The starting design is a helical minibinder of 78 residues, set against a phage tail assembly protein from Methylobacterium. All structures and binding effects here are computed, however plausible they look, and none is measured.

Target sequence: MADPINASIPDCLKAMQAPQITKWPYEFPLSRPIDDGQETTAVLILQEPTAKEVFRFGLLTGLAEDQVRGLVGQLAGIAPPLLDKIAGADIIALSVRLNRFFSQAAA

Starting design: SRSAQREYFYRQYLQFLRRLDRLEQQAEQQQQQQGGEQAEANRRWIRRFKRELEERSGDRQVRRDPRAAYLFALSLLA

Structure prediction before any mutation:
């Protein structure tokens, strides 16, 4: 018999969970604003992923590193030159949140 | 920079493992001082979780792809 995988995560471990995306569109504040020469963007607004993104990016566990750029760009409606100005730590934090969202959907 | 991202995820994964070790130690101390089925269950759960991580992501694999190791660990807590 397999171990009880349905057992609740111990309360002491809940602080280690990645932040949840609980509503869409998802507003992600950037640690520093980005600028395309005309507008300053301080908050990314990510639209809810649809089946299109699932098919295109294979959104099960372990979202591939090279797919993060395309997925974020599509969900936030941001072209690659502006997207590439986002702080590295912000993209990493956002990818962790997105990965958790898709992992929960697959469960 | 990809090297900086790899280093960031490696540090996050090591901190994640150190946090697990601390929580396991706390559960062991609580079990010894006060007893209790809950503390023992927590300790057992954490030990099983650590085994799963080690089986999936050995030291070499973590160094080669720390992002995958860290995201896998978080997915088990999802």
């Amino acid at each position: 018999m397999a171990d009880p995988i349905n057992a609740s995560i111990p309360d002491c471990l809940k602080a280690m969970q990645a932040p949840q995306i609980t509503k869409w569109p998802y507003e992600f504040p950037l640690s520093r604003p980005i600028d395309d020469g005309q507008e300053t963007t301080a908050v990314l607004i990510l639209q809810e992923p649809t089946a299109k993104e699932v098919f295109r990016f294979g959104l099960l566990t372990g979202l591939a590193e090279d797919q993060v750029r395309g997925l974020v760009g599509q969900l936030a409606g941001i072209a690659p030159p502006l997207l590439d100005k986002i702080a590295g730590a912000d993209i990493i934090a956002l990818s962790v949140r997105l990965n958790r969202f898709f992992s929960q959907a697959a469960a | 920079s990809r090297s900086a991202q790899r280093e960031y995820f490696y540090r996050q994964y090591l901190q994640f493992l150190r946090r697990l070790d601390r929580l396991e130690q706390q559960a062991e101390q609580q079990q010894q001082q006060q007893g209790g089925e809950q503390a023992e269950a927590n300790r057992r759960w954490i030990r099983r979780f650590k085994r799963e991580l080690e089986e999936r992501s050995g030291d070499r694999q973590v160094r080669r792809d720390p992002r995958a190791a860290y995201l896998f660990a978080l997915s088990l807590l999802a």

The binder rests on a largely hydrophobic surface. From its first helix, Y8 and F9 lie against target I92, F16, R19 and L20 gather around target M16, and L23 meets target C12 and L13. Its second helix lays W45 over target I9, P10 and L13. From its fourth helix, R67 reaches target L63 and E65, L71 sits on target V96 and N99, and L77 contacts target I9, M16 and Q17.

## Trial 1: L71->E

Predicted binding by the L71->E variant trails that of the working design, which for now is the starting sequence. The leucine rests on target V96 and N99, whereas the glutamate variant has no reliable placement on the target. A carboxylate is probably costly to bury against valine, and the leucine stays.

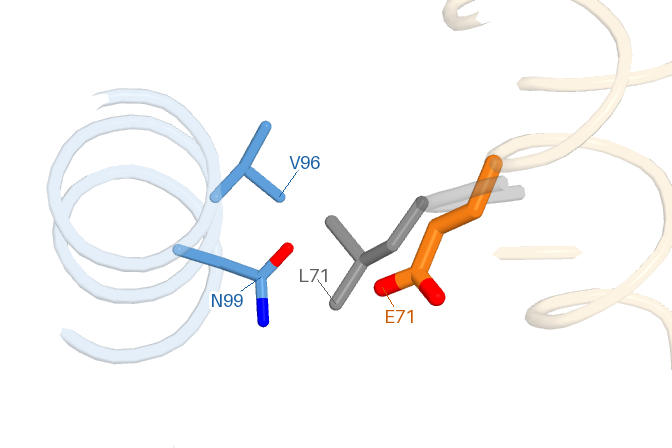
L71->E beside target V96 and N99, with the old side chain gray, the new one orange and target residues blue. Each close-up shows one of several predicted models, with close polar atoms joined by dashes; a bond that most other predictions lack is treated as absent in the text.

## Trial 2: I46->V + L77->R

The computed affinity of the I46->V + L77->R variant is far lower than that of the working design. Binder I46 only grazes target C12 and L13, while L77 nestles against target I9 and M16 and hydrogen-bonds through its backbone to Q17. The variant finds no dependable pose. A charge in that greasy patch is the natural suspect, though the paired swaps leave this unproven.

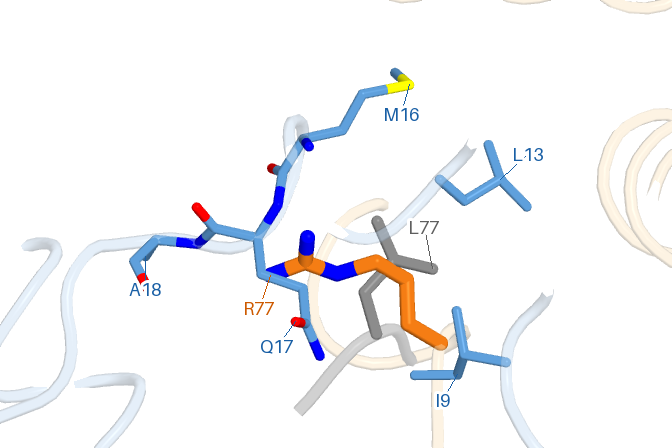
L77->R, with the variant laid onto the earlier pose, near target I9, L13, M16, Q17 and A18.

## Trial 3: D59->P

With D59->P in place, the binder is predicted to hold the target about as before. Neither residue at this third-helix position keeps a steady contact with the target. Elsewhere, binder W45 gains a hydrogen bond to the backbone of target S8, and binder L71 loses touch with target N99. The swap is not carried forward.

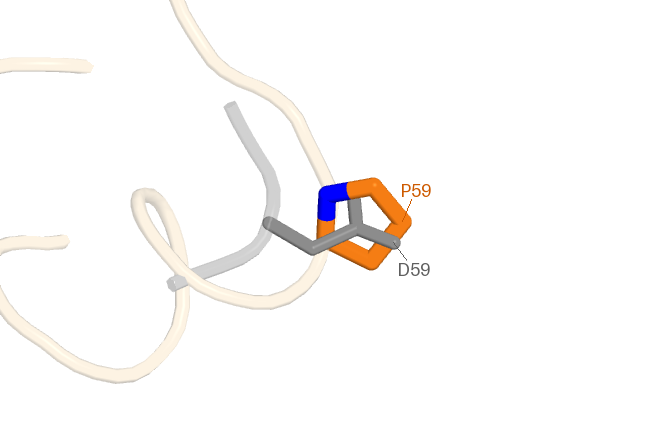
D59->P, with no target residue close enough to be drawn.

## Trial 4: L74->Y

Compared with the working design, L74->Y produces much looser predicted binding. The leucine, on the fourth helix, just brushes target M16, A18 and V96, and with tyrosine the complex cannot be placed with confidence. Light contact need not mean spare room: a rigid ring with a hydroxyl may simply not fit here.

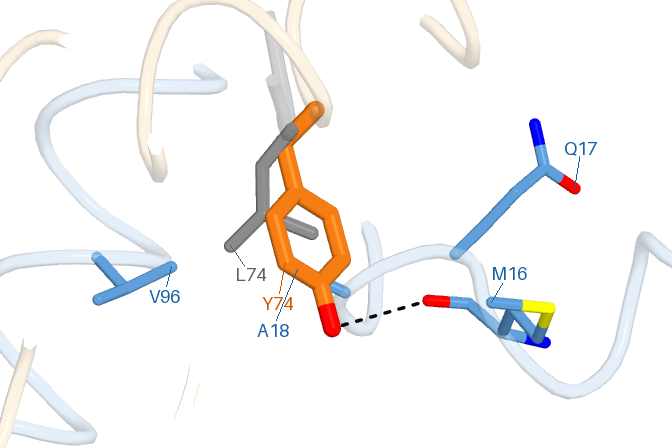
L74->Y among target M16, Q17, A18 and V96.

## Trial 5: R67->A

With R67->A, the predicted affinity rises sharply, and this becomes the working design. The arginine hydrogen-bonds to the backbone of target L63 and leans on E65, while alanine keeps only the E65 contact. Binder Y8 now also meets target G88 and binder F9 meets target S95, although binder R2 comes near the like-charged target R69. Shedding a long side chain may let the helices settle better, which would outweigh one hydrogen bond.

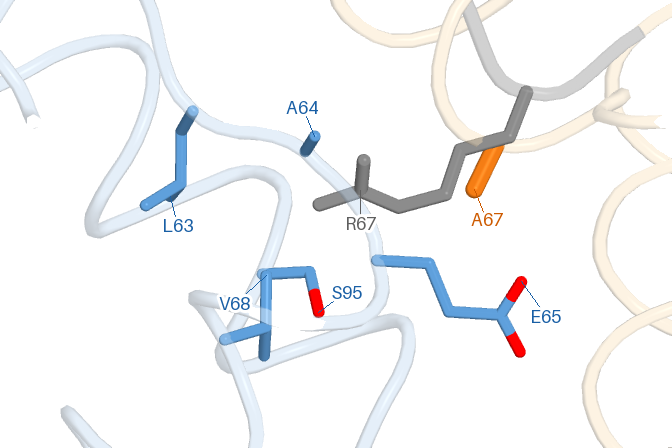
R67->A near target L63, A64, E65, V68 and S95.

## Trial 6: Y8->E + S75->K

Modelled binding by the Y8->E + S75->K variant far surpasses that of the working design, and both swaps are kept. Glutamate lies on target G88 and I92, as the tyrosine did. The serine hardly reaches target N99 and S103, but lysine stretches along target L60, T61 and S103 and hydrogen-bonds to the backbone of G58 and L60. Its amine is well suited to the carbonyls of such a loop.

The binder's N-terminal end also engages, with S1 bonding backbone to backbone with target D84, R2 forming a salt bridge to target E65, and Q5 hydrogen-bonding to target R69. Binder Y70 and A78 lose their contacts with target V96 and R100, respectively. How the gain divides between the two swaps is unknown.

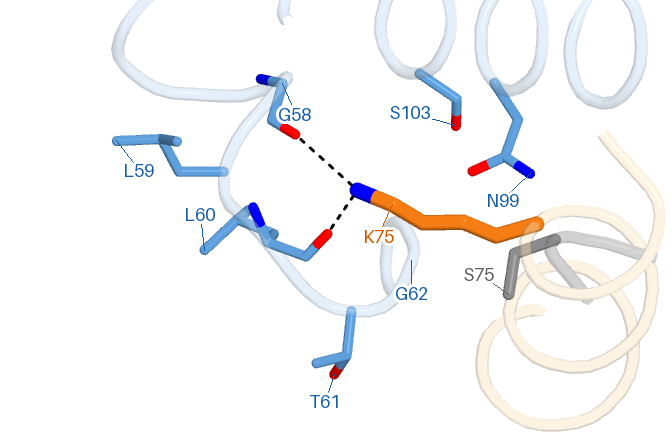
S75->K beside target G58, L59, L60, T61, G62, N99 and S103.

## Trial 7: Q12->R

The Q12->R variant's affinity appears, in the model, to be far below that of the working design. Both side chains rest on target I92, so the local contact explains little. Farther off, three hydrogen bonds disappear: binder Q5 to target R69, binder R56 to target T61, and binder K75 to target G58. The larger, charged residue may disturb how the whole binder sits.

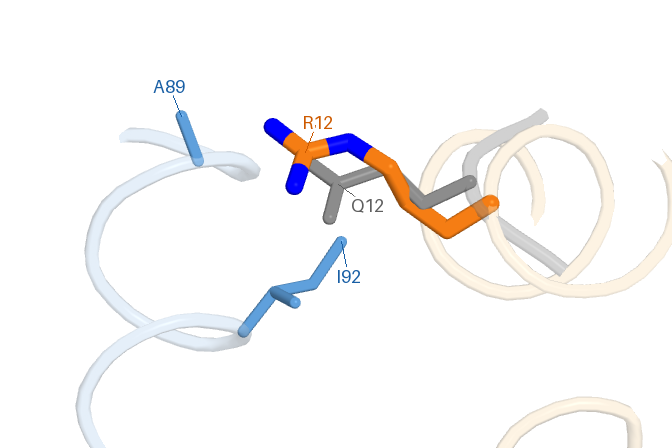
Q12->R next to target A89 and I92.

## Trial 8: W45->V + R48->N

Given W45->V + R48->N, the binder is expected to bind much more loosely. Valine touches target P10, C12 and L13 but gives up the tryptophan's contact with I9. Binder R48 skims target D3, P4 and I5, and asparagine makes no lasting contact. Despite some new contacts nearby, binder S1 and R2 lose their links to target D84 and E65. Losing the broad indole plausibly hurts, but neither swap is tested alone.

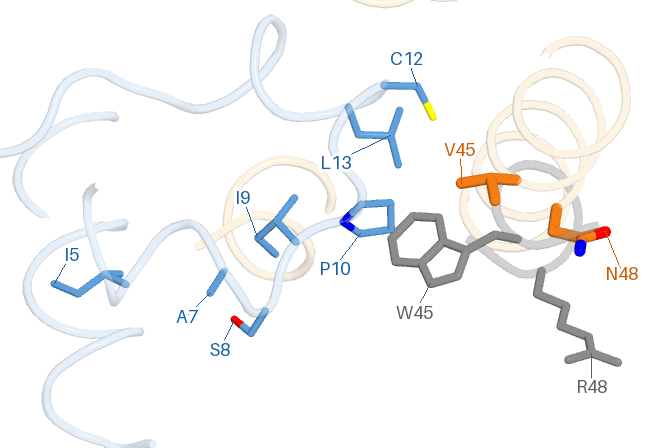
W45->V + R48->N near target I5, A7, S8, I9, P10, C12 and L13.

## Trial 9: K75->E

Relative to the working design, K75->E gives far weaker computed binding. Glutamate still touches target T61 and finds the backbone of G62, but the lysine's hydrogen bonds to target G58 and L60 are gone, as is binder R2's salt bridge to target E65. A carboxylate cannot donate to carbonyls, which supports the idea that this loop favors a long, positive donor.

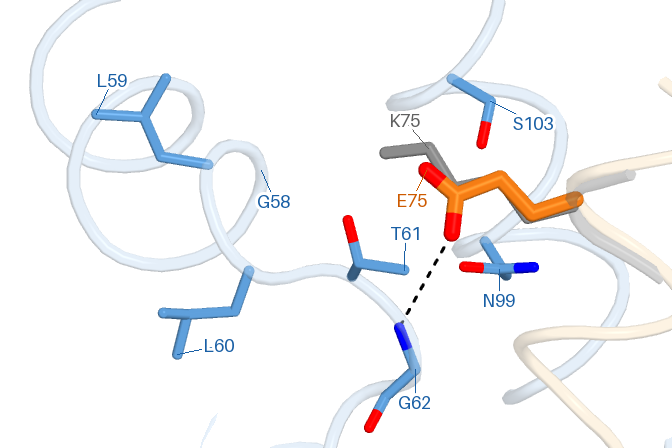
K75->E beside target G58, L59, L60, T61, G62, N99 and S103.

## Trial 10: I46->V + L77->I

With I46->V + L77->I, the predicted affinity stays about where it was, and the pair is not adopted. Binder position 46 loses only a glancing contact with target L13. Isoleucine at 77 trades target I9 for Q17, keeping both M16 and the backbone hydrogen bond. Since I46->V is tolerated here, arginine looks the likelier culprit in trial 2, although the working design has changed since then.

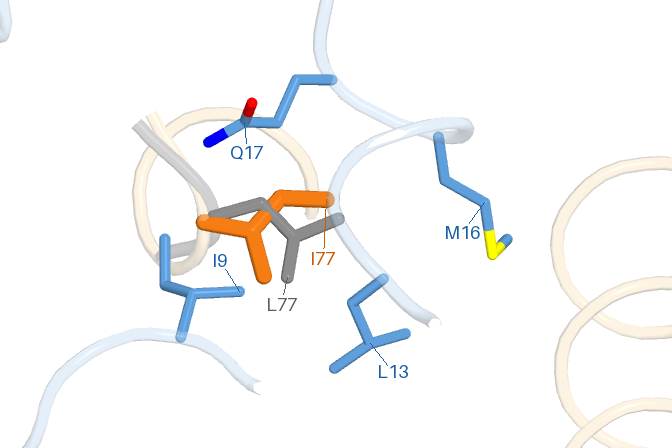
L77->I near target I9, L13, M16 and Q17.

## Trial 11: F16->I + W45->F

Predicted binding by the F16->I + W45->F variant falls far short of that of the working design. Isoleucine still meets target M16, and phenylalanine keeps the tryptophan's partners while adding target I5. The losses lie elsewhere, where binder Q5 releases target R69 and binder R56 and F72 release target T61. Smaller side chains may seat the binder differently, but the contacts do not show which swap matters.

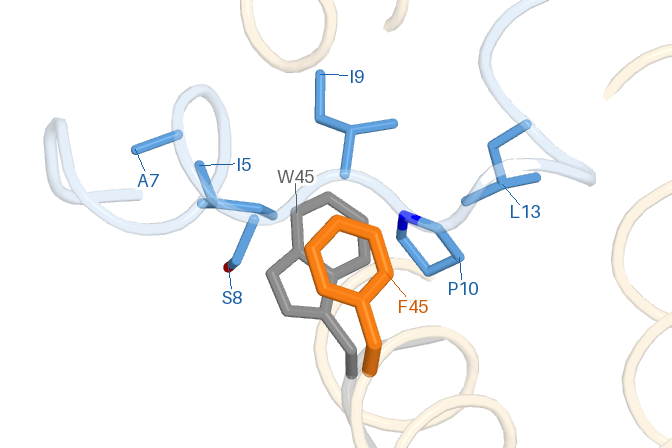
W45->F near target I5, A7, S8, I9, P10 and L13.

## Trial 12: Q5->I

The modelled affinity of the Q5->I variant is much lower than that of the working design. The glutamine hydrogen-bonds to target R69 and to the backbone of L83 and I86, while resting on I91. Isoleucine lies against target E65, G88 and I92 but has no polar group to replace those bonds. Binder S1 and R2 also lose their links to target D84 and E65, suggesting that the amide pins this end of the helix.

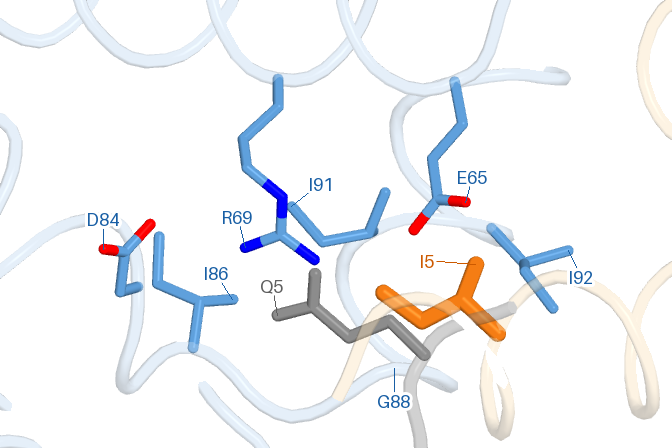
Q5->I among target E65, R69, D84, I86, G88, I91 and I92.

## Trial 13: R2->F + R6->M

Once R2->F + R6->M is introduced, the binder is predicted to grip the target far more loosely. Binder R2 forms salt bridges with target E65 and D66, and binder R6 with E65. Neither replacement holds a steady contact, the pose shifts, and binder Q5 loses its bonds to target R69 and L83. This acidic patch seems to need positive partners, though the two arginines cannot be weighed separately.

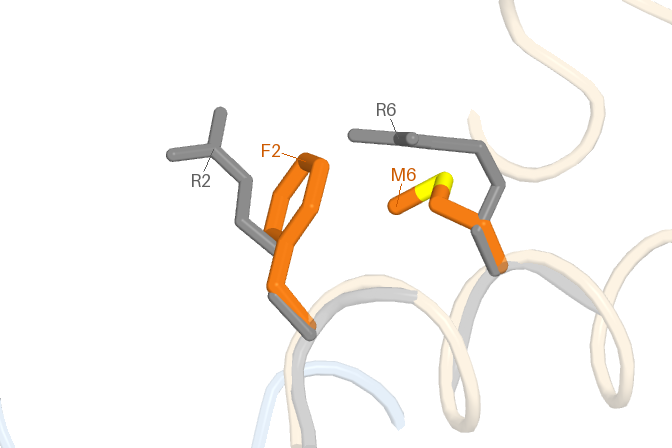
R2->F + R6->M, with the old binder laid onto the new pose and no target residue close enough to be drawn.

## Trial 14: L71->A

Set against the working design, L71->A produces much looser predicted binding. By now the leucine touches target L63, V68, S95, V96 and N99, and its backbone hydrogen-bonds to N99. Alanine only grazes target I92 and V96, and binder R2's salt bridges vanish too. Together with the glutamate result, this suggests that the pocket needs both bulk and hydrophobicity.

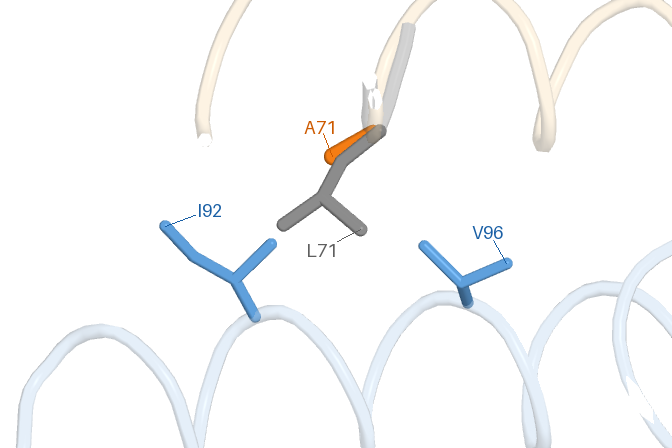
L71->A near target I92 and V96, with the old binder laid onto the new pose.

## Trial 15: S1->K + R19->W

With S1->K + R19->W, the computed affinity falls steeply. In the working design, binder S1 bonds to target D84 through its backbone and binder R19 lies against target M16, but the variant yields no trustworthy pose. Lysine could in principle keep a backbone bond, so crowding by tryptophan is a reasonable but untested guess.

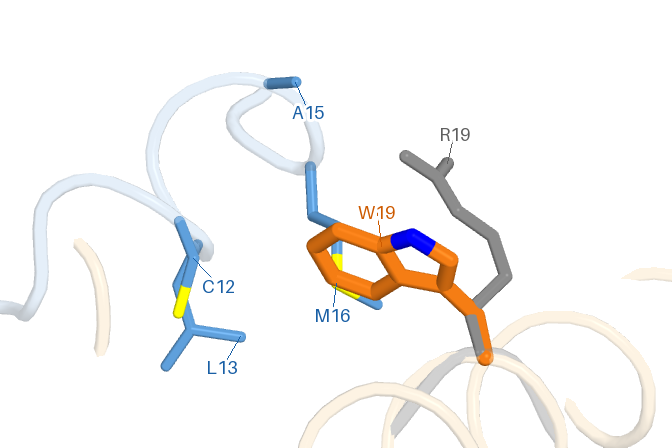
R19->W, with the variant laid onto the earlier pose, near target C12, L13, A15 and M16.

## Trial 16: R19->E

Modelled binding by the R19->E variant lags far behind that of the working design, again without a reliable pose. The arginine has no salt bridge to the target to lose, so its contacts do not explain so large a drop. Its long, flexible chain may cover target M16 in a way that neither glutamate nor tryptophan can.

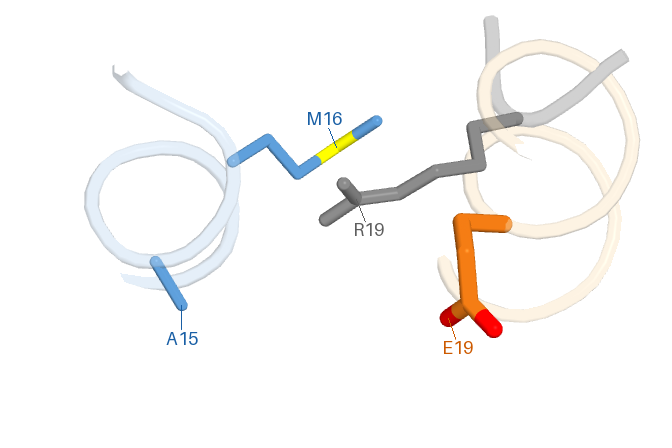
R19->E beside target A15 and M16.

## Trial 17: A67->E

The A67->E variant's predicted affinity is far lower than that of the working design. Alanine sits against target E65, and the glutamate variant cannot be positioned with any certainty. Repulsion between the two acids is likely, but arginine also does worse than alanine here, so small size probably matters as well.

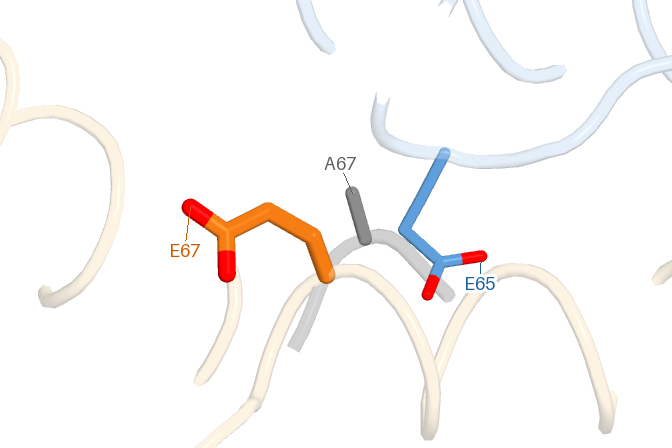
A67->E next to target E65.

## Trial 18: Q5->V

With Q5->V installed, the binder is expected to hold the target much more loosely. Valine touches only target E65 and makes none of the glutamine's hydrogen bonds, and the links from binder S1 and R2 to target D84 and E65 break again. Two branched hydrophobic residues thus fare alike, pointing to the amide as the useful feature.

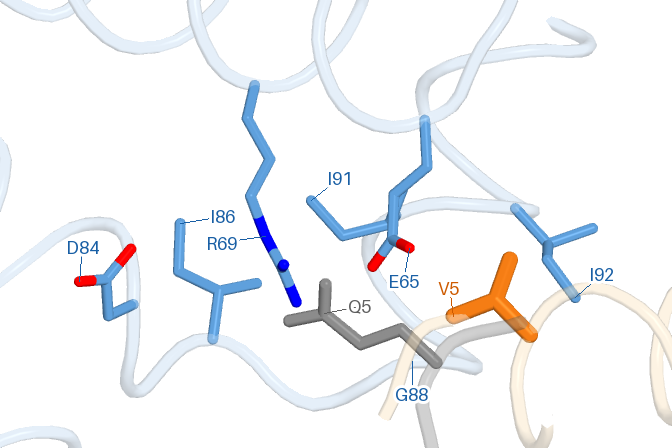
Q5->V among target E65, R69, D84, I86, G88, I91 and I92.

## What the target wants

The best design overall comes from trial 6 and carries Y8->E + R67->A + S75->K. It is predicted to bind far better than the starting design, with a confidently modelled interface.

Final design: SRSAQREEFYRQYLQFLRRLDRLEQQAEQQQQQQGGEQAEANRRWIRRFKRELEERSGDRQVRRDPAAAYLFALKLLA

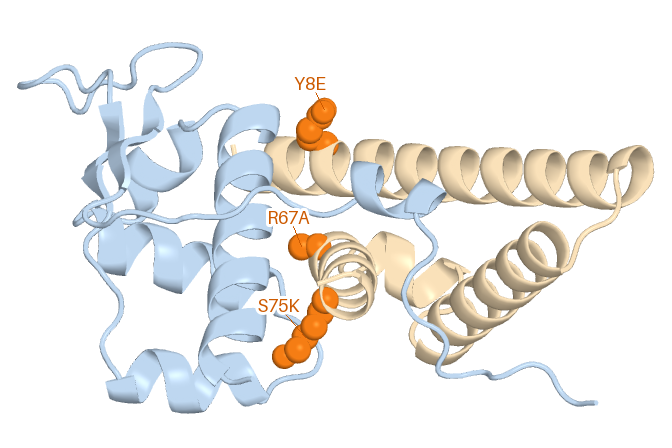
The whole final complex, with the target pale blue, the binder pale orange and side chains that differ from the start as orange spheres.

The predictions favor a hydrophobic center, with binder L71 filling the pocket around target V96 and leucine or isoleucine at binder 77 against target M16. They also favor keeping binder F16 and W45, though these are changed only in paired swaps. Around that center, they favor well-matched polar groups: glutamine at binder 5 for target R69 and the nearby backbone, arginines at 2 and 6 (tested together) for the acidic E65 and D66, and lysine at 75 for the loop around target L60. Binder position 67 does best with small alanine, and Q12, R19 and L74 are best left alone.

The changes to avoid, by these predictions, are acids at binder 19, 67, 71 or 75, branched hydrophobic residues at 5, a shrunken side chain at 71, extra bulk at 12 or 74, and probably arginine at 77.